Researcher: This site asks a helical binder to cover a stretch of β-strands where greasy side chains lie among serines, histidines and acids, so it has to bury hydrocarbon without stranding polar groups. The target is the type I-E CRISPR-associated protein Cas6/Cse3/CasE from Gammaproteobacteria, and the binder is a 64-residue minibinder.

Target sequence: MIFYENSLKLRETPPAMPYVAHQRIDFLLQETLKSKLPYSWKRVAHPDELNSTLVYLRTAAPLNLPGEKAREMSLRVGDMLLCHTNFCFQRKETVTTPKGPKDRAVPLEADALPEVLHRQCEKAGLLLHSHSAGTAYREHYQKKRHKFFLKVFPVSLVVEIRDVSLAEQAIAYGIGHKRVFGYGQLTDMELL

Starting binder: MFSESDRRAAEELFEKLIRKIRRKGNESLAPLLEVLYLIKKKKGRLTPETVERYYERIMKRAER

Predicted starting complex, target first:
Amino acid sequence: MIFYENSLKLRETPPAMPYVAHQRIDFLLQETLKSKLPYSWKRVAHPDELNSTLVYLRTAAPLNLPGEKAREMSLRVGDMLLCHTNFCFQRKETVTTPKGPKDRAVPLEADALPEVLHRQCEKAGLLLHSHSAGTAYREHYQKKRHKFFLKVFPVSLVVEIRDVSLAEQAIAYGIGHKRVFGYGQLTDMELL
Amino acid sequence: MFSESDRRAAEELFEKLIRKIRRKGNESLAPLLEVLYLIKKKKGRLTPETVERYYERIMKRAER
């Protein structure tokens, strides 16, 4: 597969940054490609500029921006891949309230992470062989007057390619939930 | 084919690093390094440099 990487700078940080990033990426895709294509992104605080964020954007087609890099990965069933991602996942639980049953988004507990990672990798055409999770952290966001947080697990993965087409979609689009917030991009990838 | 001394040095380094990881309580890192080690060993590509490189990469990724 071939995919394209760009580094973008935004003069925005949390809590509003994900909406600014999503809007800018969508604009770039519409103006350049006239379509919606799979993409993933990861954010990092700008090392030198306060109130700025770096966005590492991956797309399935070129945006032709200055400094764009084309990457190639040839995948085969049975290939072993080392990668990293900032993983987010929310479960829905039905709870009983005085007003009847209601669904709530529940943050993932650390002890449930292995099962969820295994299932999400399987959906992505990947067999999870091993993982390591860093300390979970919370990122705080605000949409209008609604404040919330997302719980995020920095994880390293060793996976086996079981379905090339699904694995290519996972590399382009990421895994897990809240990808539009910059989670789930498969980074630091190495075929073993 | 890599040298026998390189392979033996890599095996000794791996065991040392696994003990170091376990002493520090980084329980999930030891199985990850072991999987990486076994993959490279089966492919005949095990060297001290390879073991050290994977150790450094997984330790760096564990930081947040």

Modeller: All the structures and binding effects here are computed, and none is measured. The binder meets the target with its second and third helices. Each variant is compared with the parent, meaning the best design up to that point, and mutations are always in the binder.

Researcher: Arg45 sits in a loop and has no lasting contact with the target. What does arginine 45 to lysine do to binding?

Modeller: Nothing notable; predicted binding holds steady, and the parent stays. Lys45 makes no lasting contact either, and the charge is the same, so the target probably sees little difference.

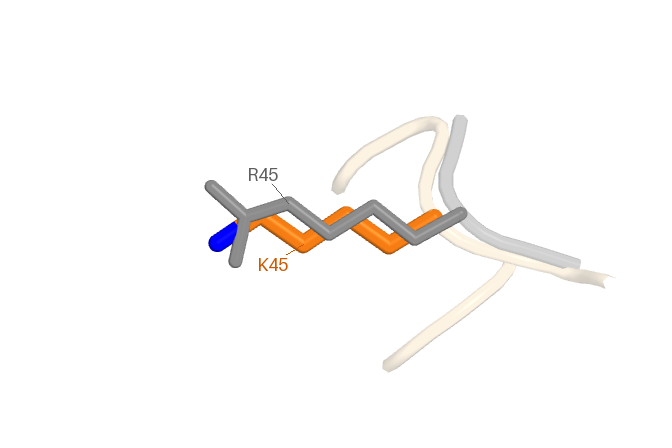
Arginine 45 to lysine, with no target residue near enough to draw; close-ups show the old side chain in gray, the new one in orange and target residues in blue. Only one of the repeated predictions is pictured each time, with dashes for its possible hydrogen bonds; some don't hold up in repeat predictions, and the text doesn't count them.

Researcher: Tyr54, on helix 3, lies against the target's Leu82, Glu190 and Leu192 and hydrogen-bonds to Glu190. Give me a call on tyrosine 54 to methionine: keep, cut, or indifferent?

Modeller: Cut; predicted binding worsens. The variant has no reliable placement on the target, so its contacts can't be read. Methionine is greasy but lacks both the flat ring and the hydroxyl, either of which may matter here.

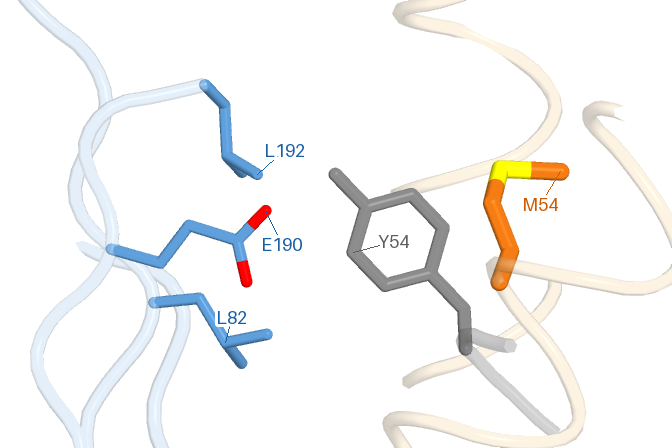
Tyrosine 54 to methionine, with target residues Leu82, Glu190 and Leu192.

Researcher: Leu32, on helix 2, rests on the target's Ser130, Ser132 and Val158. What's the verdict on leucine 32 to glutamine?

Modeller: Unfavourable, with weaker predicted binding and no dependable docked structure. The serines might seem to invite an amide, but leucine probably serves as a nonpolar cover for Val158, a job glutamine does poorly.

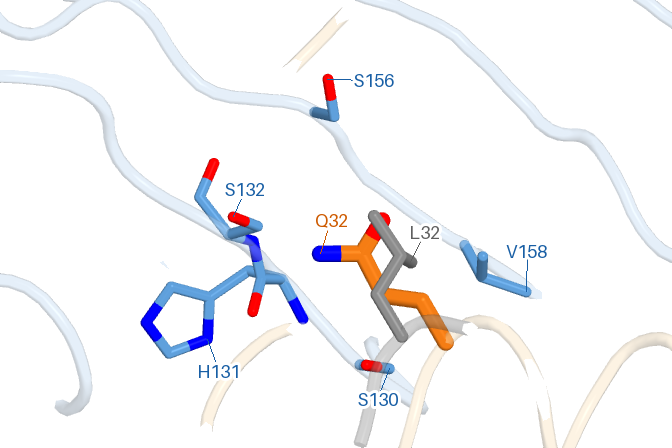
Leucine 32 to glutamine, with target residues Ser130, His131, Ser132, Ser156 and Val158.

Researcher: Lys43, on helix 2, hydrogen-bonds to the backbone of the target's Leu192. Tyr54 spans the target's two leucines and Glu190, and the terminal Arg64 touches its Tyr137 and Pro154. What happens with lysine 43 to glutamate, tyrosine 54 to tryptophan and arginine 64 to glycine together?

Modeller: Predicted binding weakens sharply, and the complex is too uncertain to describe. Glutamate cannot donate lysine's hydrogen bond, tryptophan may not fit the tyrosine's space, and glycine has no side chain to offer. The blame can't be divided among them, and none is kept.

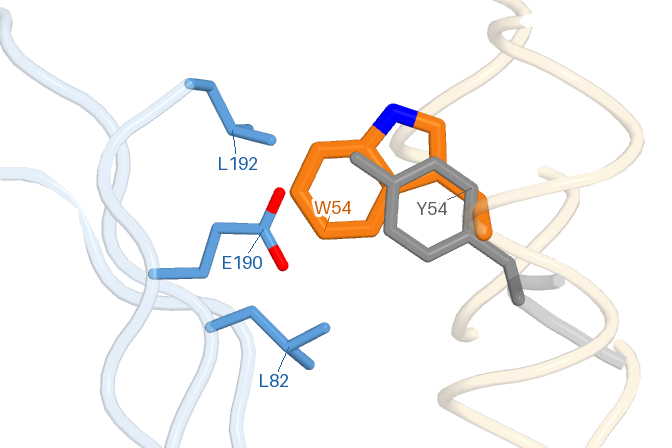
Tyrosine 54 to tryptophan, with target residues Leu82, Glu190 and Leu192.

Researcher: The parent still has Tyr54 against the target's Leu82, Leu192 and Glu190. Your call on tyrosine 54 to aspartate?

Modeller: Cut; computed binding worsens, again without a trustworthy arrangement. Aspartate would bring negative charge near Glu190 and leave the leucines uncovered. Taken with methionine, this suggests the position needs tyrosine's combination of ring and hydrogen-bond donor.

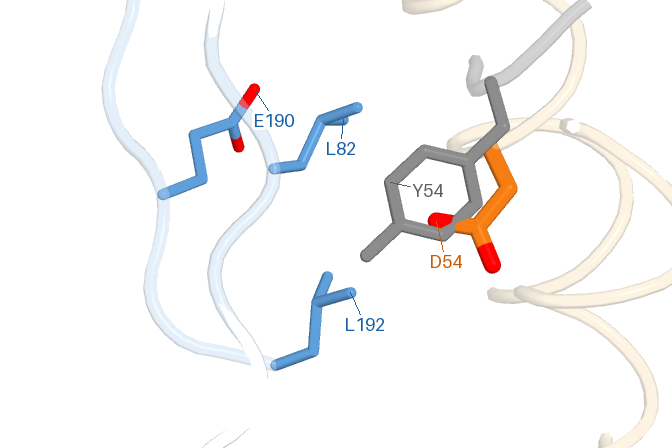
Tyrosine 54 to aspartate, with target residues Leu82, Glu190 and Leu192.

Researcher: Arg64 lies on the target's Tyr137 and Pro154. What's the verdict on arginine 64 to phenylalanine?

Modeller: Neutral. Predicted binding is about the same, so the parent stands. Phe64 finds no stable partner, which suggests that the arginine's contacts at this chain end contribute little.

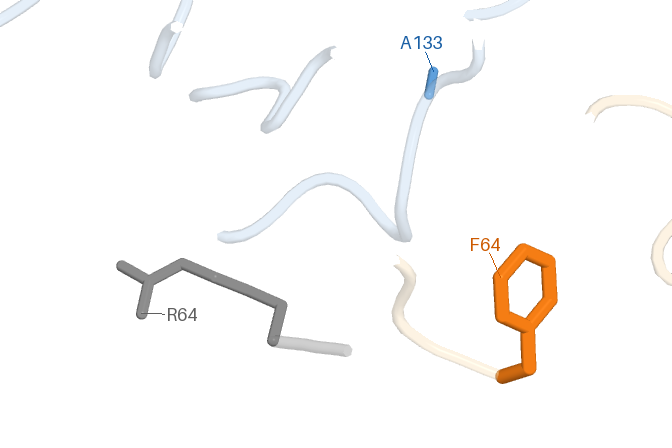
Arginine 64 to phenylalanine, with the old binder laid onto the new pose and target residue Ala133 drawn.

Researcher: Arg53, on helix 3, forms a salt bridge with the target's Glu190. What does arginine 53 to asparagine do?

Modeller: Modelled binding barely moves, and Arg53 stays. Asn53 loses the bridge and gains no lasting contact. In the parent, the binder's Tyr54 and Arg57 also engage Glu190, so a third partner may be dispensable.

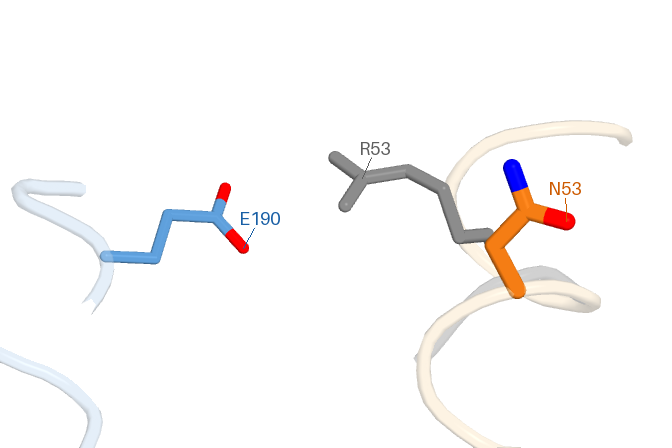
Arginine 53 to asparagine, with target residue Glu190.

Researcher: Arg61, on helix 3, leans on the target's His84 and forms a salt bridge with its Asp188. Keep, cut, or indifferent on arginine 61 to glutamate?

Modeller: Keep; predicted binding improves, and this becomes the parent. Glu61 still lies against His84, but the salt bridge is gone. The contacts don't explain the gain, though they suggest that a positive charge isn't required here.

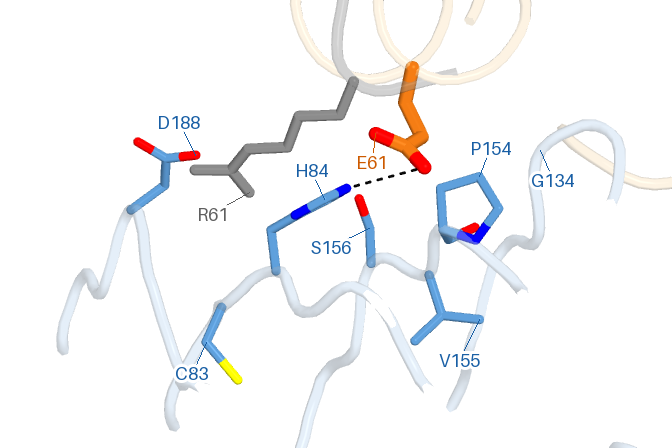
Arginine 61 to glutamate, with target residues including His84, Pro154, Ser156 and Asp188.

Researcher: In this parent, Leu32 touches the target's Ser130, Ser132, Ser156 and Val158. What's the verdict on leucine 32 to glutamate?

Modeller: Strongly unfavourable, with much weaker predicted binding and no credible docking. Burying a carboxylate against valine means stripping its water with no opposite charge to compensate. As with glutamine, the likely lesson is that this position needs hydrocarbon.

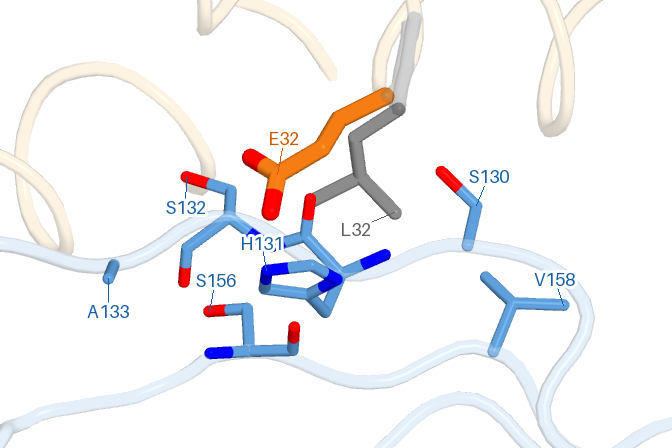
Leucine 32 to glutamate, with the variant laid onto the earlier design's pose and target residues including Ser130, Ser132, Ser156 and Val158.

Researcher: Ser28, on helix 2, has no persistent target contact in this parent. What does serine 28 to glutamine do to binding?

Modeller: Predicted binding stays roughly level, so serine remains. Gln28 only grazes the target's His131 and Ser132, probably too lightly to matter.

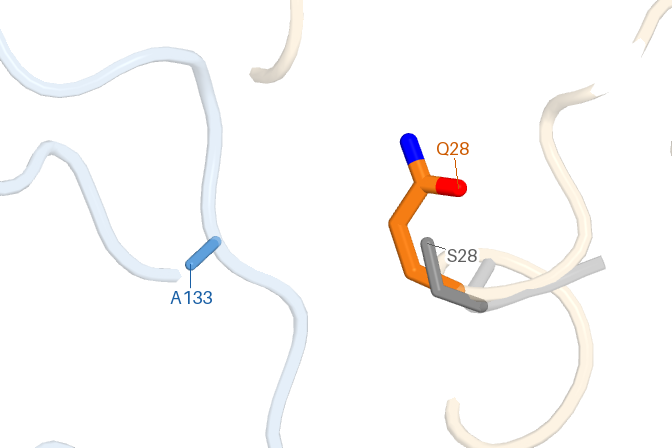
Serine 28 to glutamine, with target residue Ala133.

Researcher: Leu36, on helix 2, sits against the target's Leu82, Val158 and Leu192. Give me a call on leucine 36 to isoleucine.

Modeller: Keep; predicted binding improves greatly, making this the new parent. Ile36 touches the same residues. Elsewhere, Ser28 now contacts and hydrogen-bonds to the target's Ser132, Leu32 loses that serine, and Arg64 forms a salt bridge with the target's Asp188. Isoleucine is the same size as leucine but branches nearer the backbone, so my inference is that its shape seats the binder better on this greasy patch.

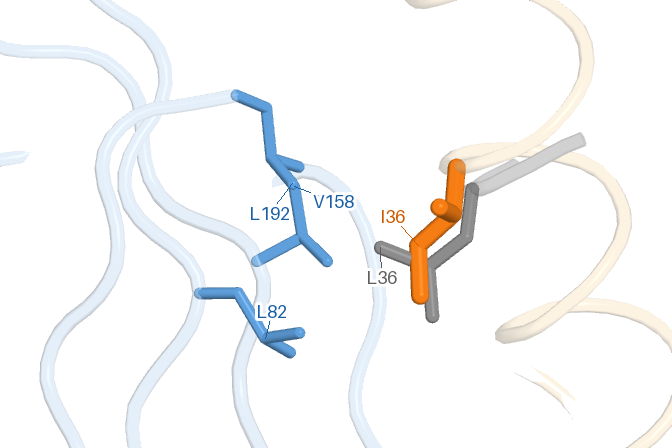
Leucine 36 to isoleucine, with target residues Leu82, Val158 and Leu192.

Researcher: Lys40, on helix 2, now touches the target's Leu192. Glu61 contacts the target's His84, hydrogen-bonds to Ser156 and sits near the like-charged Asp188. Arg64 touches and hydrogen-bonds to His84 and pairs with Asp188, but lies near the target's positive Lys42. What's the verdict on lysine 40 to leucine, glutamate 61 to leucine and arginine 64 to glutamine together?

Modeller: Favourable: computed binding improves, and all three carry forward. Leu40 has no steady contact. Leu61 nestles against the target's Leu82, His84 and Asp188, while Gln64 stays on His84 and hydrogen-bonds to Lys42 and Asp188. Leu32 regains the target's Ser132, Ile36 loses Leu192, and Arg57 stops pressing on Leu82 and Asp188. Removing two like-charge pairings and extending the nonpolar contact could explain the gain, but no single mutation can be credited.

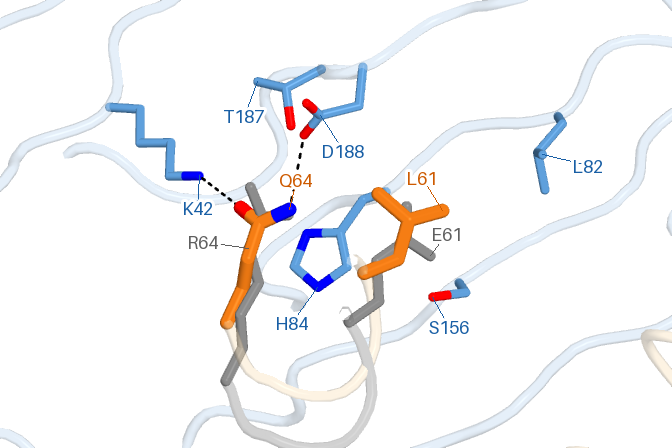
Arginine 64 to glutamine and glutamate 61 to leucine, with target residues Lys42, Leu82, His84, Ser156, Thr187 and Asp188.

Researcher: Met1, in a loop, has no lasting target contact. Ser28 touches and hydrogen-bonds to the target's Ser132, and Leu61 covers its Leu82, His84 and Asp188. What do methionine 1 to glycine, serine 28 to glutamate and leucine 61 to alanine do together?

Modeller: They weaken predicted binding and are dropped. Gly1 stays out of the interface, Glu28 merely brushes the target's His131, Ser132 and Ala133, and Ala61 scarcely reaches His84 and Ser156. Arg57 settles back onto Leu82 and Asp188, but Gln64 loses its hydrogen bonds and its contact with His84. Losses around either position 28 or 61 could be responsible.

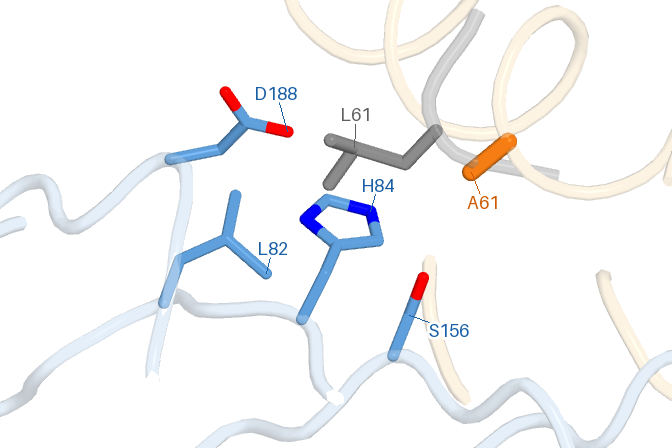
Leucine 61 to alanine, with target residues Leu82, His84, Ser156 and Asp188.

Researcher: Ile36 now rests on the target's Leu82 and Val158. Keep, cut, or indifferent on isoleucine 36 to tyrosine?

Modeller: Cut; predicted binding is far worse, and no convincing complex emerges. A long ring with a polar tip probably overfills a space suited to a compact aliphatic side chain.

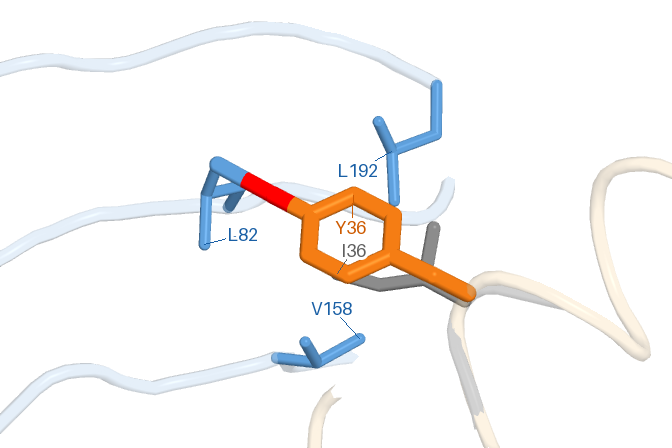
Isoleucine 36 to tyrosine, with target residues Leu82, Val158 and Leu192.

Researcher: Ser28 hydrogen-bonds to the target's Ser132, Ile36 lies on its Leu82 and Val158, and Lys43 touches its Leu192 and bonds to that residue's backbone. What's the verdict on serine 28 to glutamine, isoleucine 36 to valine and lysine 43 to arginine together?

Modeller: Unfavourable, with weaker modelled binding, so the parent stands. Gln28 has a backbone hydrogen bond with Ser132, and Arg43 bonds to the backbone of the target's Gly78 and Leu192. Arg57 gains contact with the target's Asp188, and Leu61 with its Ser156. Val36, however, only skims Val158 and Leu192. Being a carbon short may leave the patch underfilled, though this variant doesn't isolate that effect.

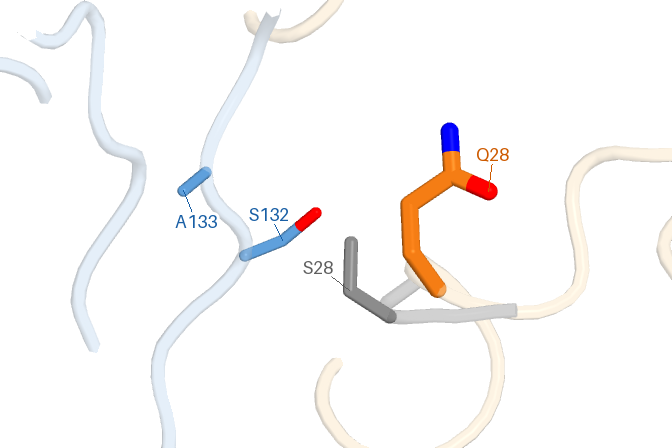
Serine 28 to glutamine, with target residues Ser132 and Ala133.

Researcher: Which design comes out best overall?

Modeller: The one carrying leucine 36 to isoleucine, lysine 40 to leucine, arginine 61 to leucine by way of glutamate, and arginine 64 to glutamine. Its interface is predicted with confidence, and its expected binding is far better than that of the starting design.

Final binder: MFSESDRRAAEELFEKLIRKIRRKGNESLAPLLEVIYLILKKKGRLTPETVERYYERIMKLAEQ

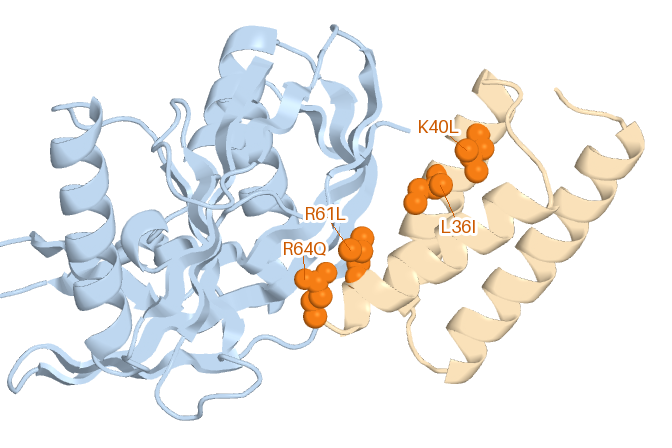
The whole final complex, with the target in pale blue, the binder in pale orange and side chains that differ from the start as orange spheres.

Researcher: So what does this target want from a binder?

Modeller: The predictions favor a closely fitted nonpolar face over the target's Met80, Leu82, Val158 and Leu192. Binder helix 2 supplies Leu32, Val35, Ile36 and Ile39, although Val35 and Ile39 go untested. Position 32 prefers leucine to an amide or acid, and position 36 does best with isoleucine. On helix 3, Tyr54 offers a ring to the leucines and a hydrogen bond to Glu190.

Around that core, the best model has Ser28 bonding to the target's Ser132, Lys43 to the backbone of Leu192, and Arg57 to Glu190 and the backbone of Asp188. Leu61 and Gln64 give uncharged contacts near the target's His84 and Asp188, though their support comes from grouped mutations. Positions 45 and 53 tolerate the replacements tried, and salt bridges at 53 and 61 look optional. The predictions argue against polar side chains at 32, a bulky ring and possibly a smaller side chain at 36, and methionine or aspartate in place of Tyr54.